Side-chain replacements in a nanobody modelled against RsfS

The target was the ribosomal silencing factor RsfS from Clostridia, with this sequence: MQEKELALQATQILYDHRAQDILGLRVAHLTVVTDYLVIASGTNALHVRALQEYLEEELEKKGVVRRRVEGEASGRWVVLDYGSVIVHLFHPEERAYYRLERLWDDGQNRLELPFNEDELVRERV

The starting binder was a 121-residue nanobody (VHH): QVQLVESGGGSVQAGGSLRLSCAASGVTLSISVLGWFRQAPGKQREFVAAINLRSGNTYYADSVKGRFTITRDNAKNTMYLQMDSLKPEDTAVYYCNAKTPLSIPPEGAYWGQGTQVTVSS

The site combined a strand surface (Glu70, Trp77, Val79, Asp81, Ile86, His88), a loop (His29 to Thr34) and a largely helical stretch (Tyr97 to Trp104). The binder's CDR3 lay mainly on the strands, while CDR1, CDR2 and the framework met the loop and helices. Residues are numbered sequentially along each chain, not by an antibody scheme. All structures and binding effects are model predictions, and experiments might show otherwise. Each trial modified the incumbent, the best design up to that point.

Trial 1 made the replacements Leu29→Ala in CDR1 and Leu102→Asp in CDR3. Leu29 had grazed the target's Val32, and Leu102 had rested on its Asp81 and Ile86. Against the incumbent, the variant was predicted to lose heavily on binding. No reliable pose emerged. A carboxylate at 102 would plausibly be repelled by the target's Asp81 and poorly solvated beside Ile86.

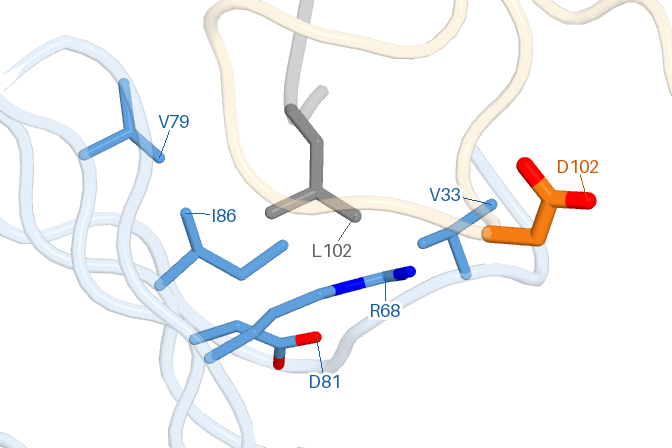
Leu102→Asp laid onto the earlier pose near target Val79, Asp81 and Ile86, with the old side chain gray, the new one orange and target residues blue. Each close-up shows one of several predicted models, with close polar atoms joined by dashes; the description keeps to bonds found in a majority of the models.

Trial 2 introduced Pro106→Glu and Gly108→Thr in CDR3, where neither original residue made steady target contact. Relative to the incumbent, the pair made the predicted interaction stronger, and both were kept. Glu106 hydrogen-bonded to the target's Tyr98, and Thr108 packed against its Glu70. Binder Phe37 also reached Tyr98, although binder Lys99 drew away from target Leu103. Recruiting idle positions probably widened the interface.

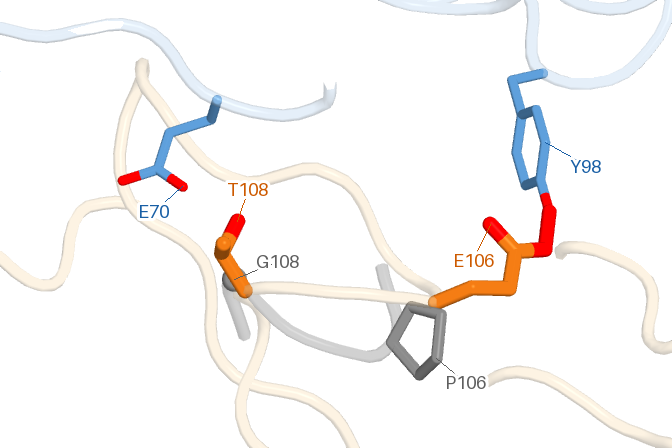
Pro106→Glu and Gly108→Thr with target Glu70 and Tyr98.

Trial 3 combined Leu29→Gln with Leu102→Val. Leu29 still only brushed the target's Val32, while Leu102 covered its Val79, Asp81 and Ile86. With these replacements, the incumbent was expected to remain much the better binder. Gln29 stayed peripheral, Val102 no longer reached Asp81, and binder Glu107 came close to the like-charged target Glu70. Valine may have been too short for this patch despite being nonpolar.

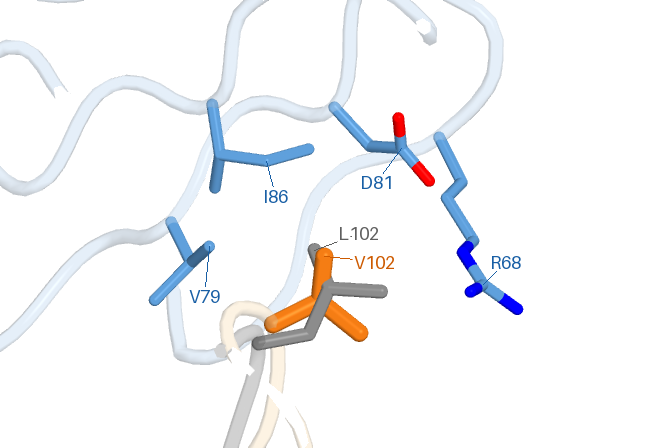
Leu102→Val with target Arg68, Val79, Asp81 and Ile86.

Trial 4 tested Val33→Gln in CDR1 and Ile104→Phe in CDR3. Val33 had lain against the target's Trp104, and Ile104 against its Glu70, Trp77 and Val79. Once the replacements were made, the modelled interaction was severely undermined, and the binder could not be placed with confidence. Glutamine may have been too polar for its aromatic neighbour, or phenylalanine too bulky for the space beside Trp77.

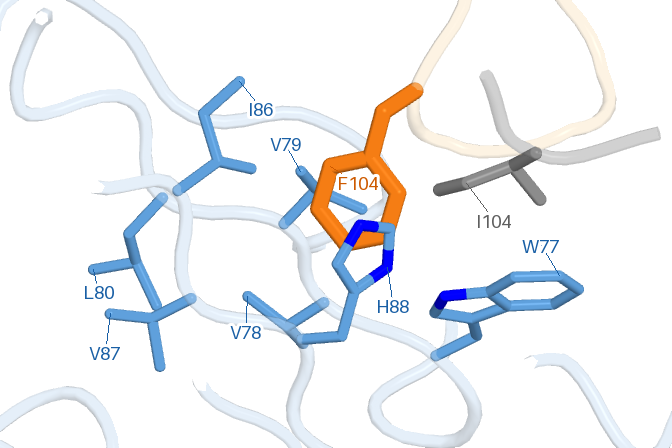
Ile104→Phe laid onto the earlier pose near target Trp77, Val79, Ile86 and His88.

Trial 5 made Leu29→Ser in CDR1 and Lys99→Arg in CDR3. The old residues had only marginal contact with the target, at Val32 and Leu103 respectively. These replacements strengthened predicted binding, and the variant became the incumbent. The new residues were just as marginal, and binder Glu106 lost its hydrogen bond to target Tyr98, so the contacts did not explain the gain.

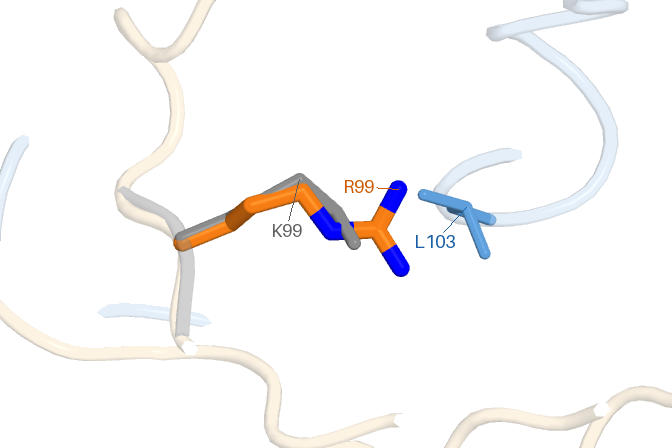
Lys99→Arg with target Leu103.

Trial 6 paired Val33→Ile with Glu107→Ile in CDR3. Val33 had packed against the target's Trp104, and Glu107 had skimmed its Gly71 and Ser74. In the mutant, computed target binding was enhanced, and both replacements were carried forward. Ile33 touched the target's Leu103 as well as Trp104, while Ile107 lightly met Glu70 and Gly71. Fuller nonpolar packing may have helped, as may the removal of an acid near Glu70.

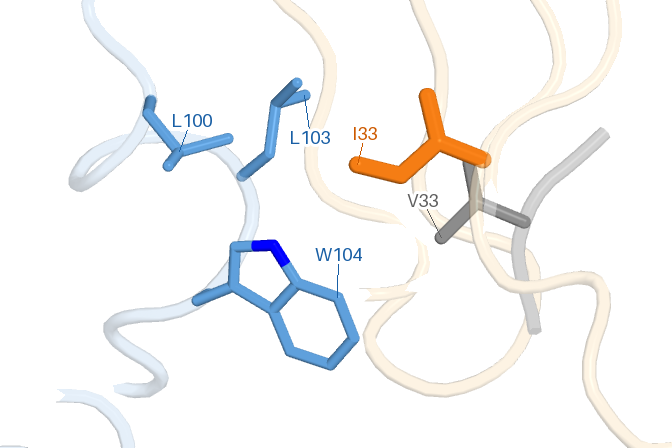
Val33→Ile with target Leu100, Leu103 and Trp104.

Trial 7 introduced Asn52→Tyr and Tyr59→Leu in CDR2. In the incumbent, Asn52 packed against the target's Leu103 and hydrogen-bonded to its backbone, while Tyr59 spanned the target's Tyr98, Arg99, Arg102 and Leu103. The variant likely lost to the incumbent by a wide margin in predicted binding. Its pose was uncertain. A ring at 52 may have crowded the backbone contact, and leucine lacked tyrosine's broad face.

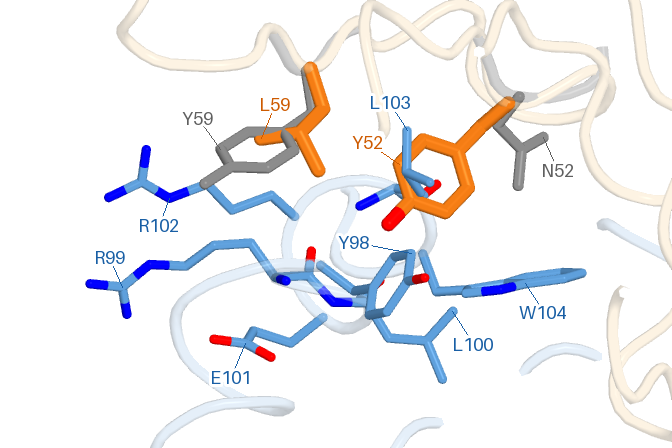
Tyr59→Leu and Asn52→Tyr laid onto the earlier pose near target Tyr98, Arg99, Arg102, Leu103 and Trp104.

Trial 8 combined Tyr59→Pro with Ser103→Arg in CDR3. Tyr59 had covered the target's Tyr98, Arg99, Arg102 and Leu103, whereas Ser103 had just reached its Trp77. The pair made the predicted interaction far weaker than the incumbent's and gave no dependable pose. Proline removed the aromatic ring and, lacking a backbone NH, may also have distorted the binder's strand.

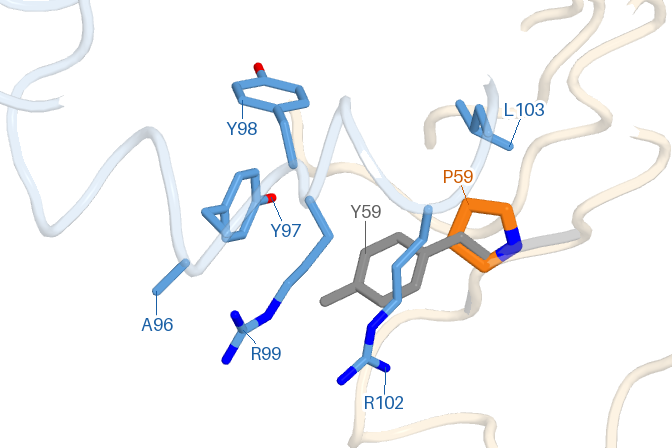
Tyr59→Pro laid onto the earlier pose near target Tyr98, Arg99, Arg102 and Leu103.

Trial 9 tested Ile33→Val with Pro105→Tyr in CDR3. Ile33 had contacted the target's Leu103 and Trp104, and Pro105 its Trp77 and Tyr98. The incumbent was predicted to outperform this variant by far. The model settled on no clear pose. Since valine at 33 had been accommodated earlier, suspicion fell on Tyr105, which replaced a compact, loop-stiffening residue with a large one.

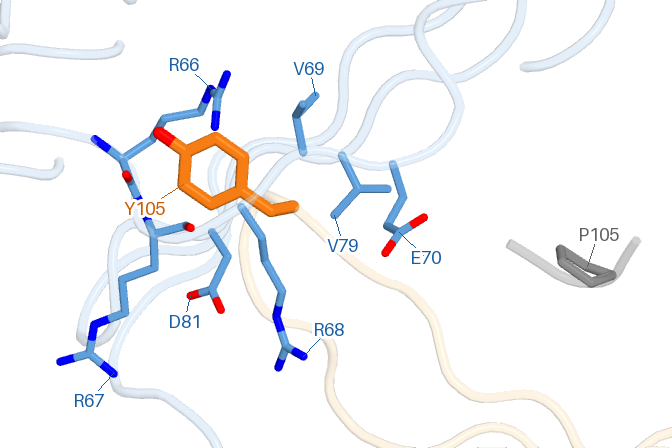
Pro105→Tyr laid onto the earlier pose near target Arg68, Glu70, Val79 and Asp81.

Trial 10 made Ser29→Arg and Ile104→Asn. Ser29 had grazed the target's Val32, and Ile104 had sat among its Glu70, Trp77 and Val79. After these replacements, the computed interaction was greatly weakened. Arg29 remained at the edge. Asn104 touched the target's Trp77 and hydrogen-bonded to its backbone but lost Glu70 and Val79, and framework contacts with target Tyr97 rearranged. The new hydrogen bond apparently did not make up for the lost packing.

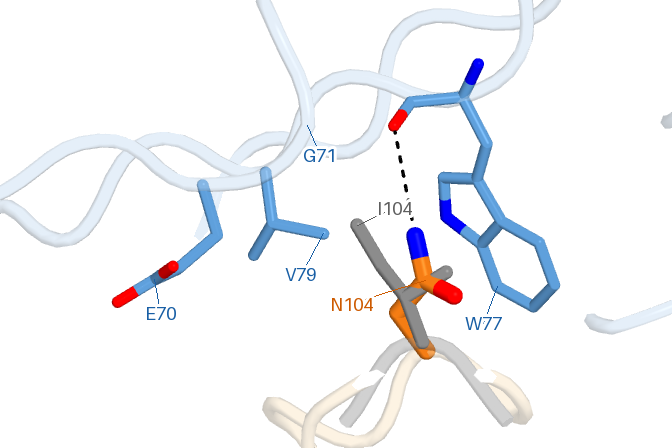
Ile104→Asn with target Glu70, Gly71, Trp77 and Val79.

Trial 11 paired Tyr59→Lys with Ser103→Asp. Tyr59 had lain along the target's Tyr98, Arg99, Arg102 and Leu103, and Ser103 had lightly touched its Trp77. The replacements sharply weakened predicted binding and left the pose unresolved. Besides removing the ring, lysine would have put a positive charge beside two target arginines, a plausible added penalty.

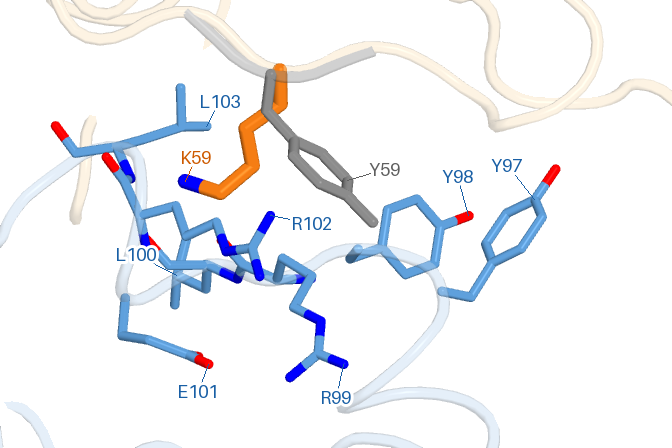
Tyr59→Lys laid onto the earlier pose near target Tyr98, Arg99, Arg102 and Leu103.

Trial 12 introduced Asn57→Gly in CDR2 and Pro101→Lys in CDR3. Asn57 had hydrogen-bonded to the target backbone at Arg102 and Asp105 and touched Leu103. Pro101 had nestled against the target's Thr31, Val33 and Trp104, with a backbone hydrogen bond to His88. Modelled binding of the mutant was greatly diminished, and no trustworthy pose was found. Glycine could not supply side-chain hydrogen bonds, and lysine probably fitted the largely nonpolar recess badly.

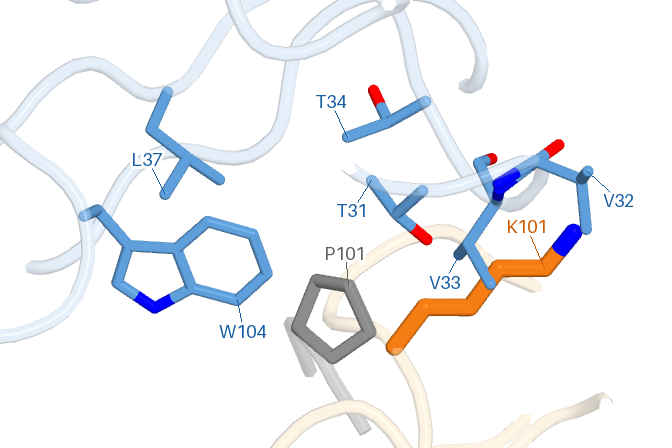
Pro101→Lys laid onto the earlier pose near target Thr31, Val33, Thr34 and Trp104.

Trial 13 combined Asn52→Trp with Tyr59→Met. Asn52 had bonded to the target's Leu103 backbone, and Tyr59 had reached its Tyr98, Arg99, Arg102 and Leu103. Against the incumbent, the variant was expected to lose badly on binding. Trp52 packed against the target's Leu30, Leu103 and Trp104 without that bond, and Met59 retained only Arg102 and Leu103. Binder Arg54 gained hydrogen bonds to the target loop, but Phe37 lost target Tyr98, suggesting that the binder had shifted unfavorably.

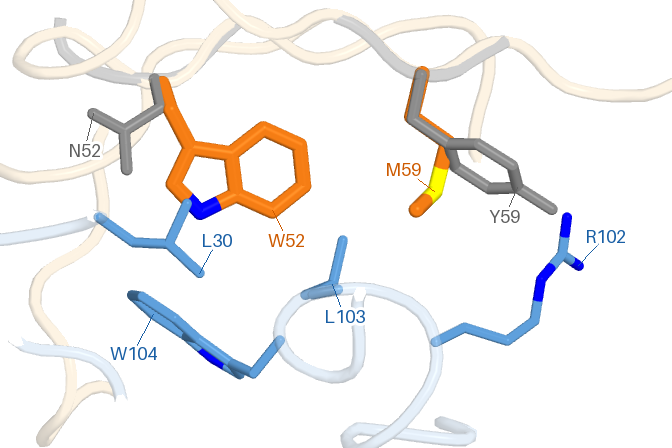
Tyr59→Met and Asn52→Trp with target Leu30, Arg102, Leu103 and Trp104, the old binder laid onto the new pose.

Trial 14 tested Tyr59→Phe and Arg99→Gly. Tyr59 had bridged the target's Tyr98, Arg99, Arg102 and Leu103, while the binder's own Arg99 had brushed target Trp77, Tyr98 and Leu103. The predicted interaction became much weaker than the incumbent's. Phe59 kept only Arg102 and Leu103, and Gly99 made no steady contact. Binder Ser55 and Asn57 each lost a hydrogen bond to the target backbone. The tyrosine hydroxyl may have mattered, but glycine could equally have loosened CDR3.

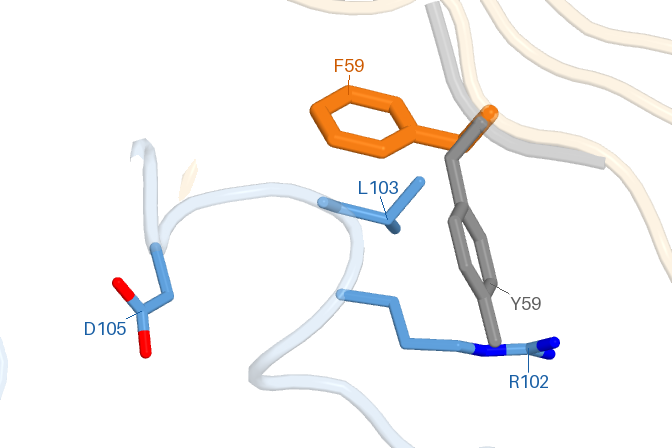
Tyr59→Phe with target Arg102, Leu103 and Asp105, the old binder laid onto the new pose.

Trial 15 made Ile33→Val and Asn57→Arg. Ile33 had packed against the target's Leu103 and Trp104, and Asn57 had bonded to its backbone at Arg102 and Asp105. The incumbent was predicted to remain the better binder. Val33 kept both contacts, but Arg57 gave up the hydrogen bonds and lay against target Asp106. Binder Ser55 also lost its bond to Leu103. Disruption of this polar network seemed the likelier cause.

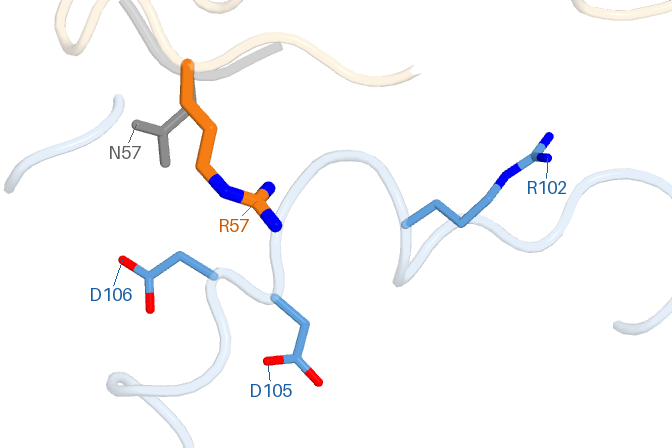
Asn57→Arg with target Arg102, Asp105 and Asp106, the old binder laid onto the new pose.

Trial 16 paired Asn52→Ser with Asn57→Tyr. Both asparagines had hydrogen-bonded to the target backbone, Asn52 at Leu103 and Asn57 at Arg102 and Asp105. With these replacements, the modelled interaction was undermined. Ser52 preserved the Leu103 bond, whereas Tyr57 merely touched target Asp106, and binder Ser55 again lost its bond. As with arginine, a large residue at 57 appeared unable to substitute for the short amide.

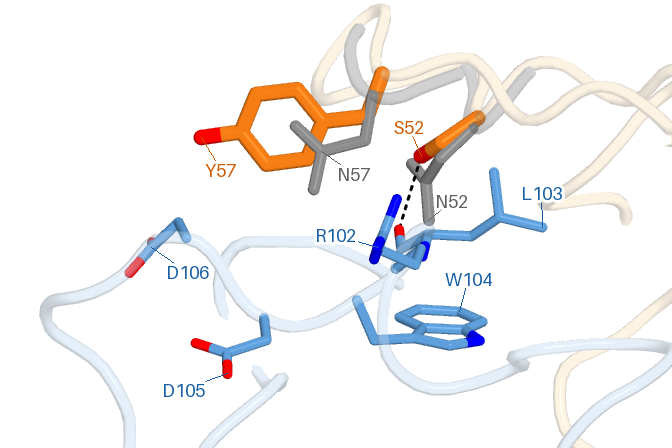
Asn57→Tyr and Asn52→Ser with target Arg102, Leu103, Trp104, Asp105 and Asp106.

The best design overall came from trial 6 and carried Leu29→Ser, Val33→Ile, Lys99→Arg, Pro106→Glu, Glu107→Ile and Gly108→Thr. It had a confidently modelled interface and was predicted to bind far better than the starting nanobody.

Its sequence was: QVQLVESGGGSVQAGGSLRLSCAASGVTSSISILGWFRQAPGKQREFVAAINLRSGNTYYADSVKGRFTITRDNAKNTMYLQMDSLKPEDTAVYYCNARTPLSIPEITAYWGQGTQVTVSS

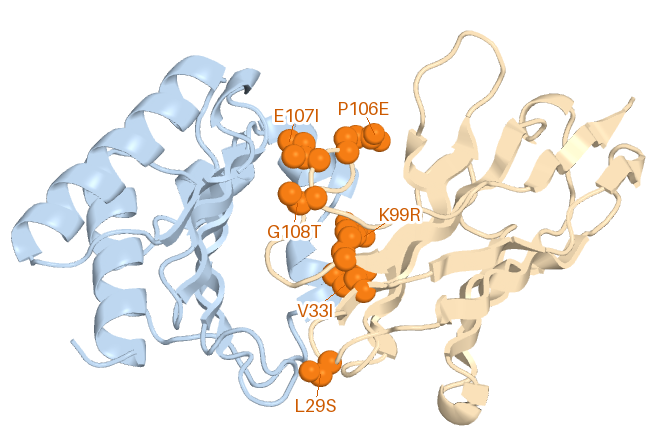
The whole final complex, with the target pale blue, the binder pale orange and side chains that differ from the start as orange spheres.

Because replacements were made in pairs, preferences at single positions remain inferences. On the target's strands, the predictions favored aliphatic side chains of the right size: binder Leu102 over Val79, Asp81 and Ile86, and binder Ile104 among Glu70, Trp77 and Val79. They favored compact prolines at binder positions 101 and 105, and isoleucine at 33 against target Leu103 and Trp104, although valine could make the same contacts. Along the target's Tyr98 to Asp105, they favored tyrosine at binder position 59 and small hydrogen-bonding residues at 52, 55 and 57 to engage the exposed backbone. Binder Phe37 and Phe47 added aromatic packing against target Tyr98 and Tyr97.

The predicted gains came mostly with changes at lightly engaged positions, including threonine at 108 and an uncharged residue at 107 near target Glu70. The predictions argued against bulky residues at binder positions 52, 57, 104 and 105, a polar residue at 33 or 104, lysine at 101, an acid facing target Asp81, and any tested substitute for Tyr59.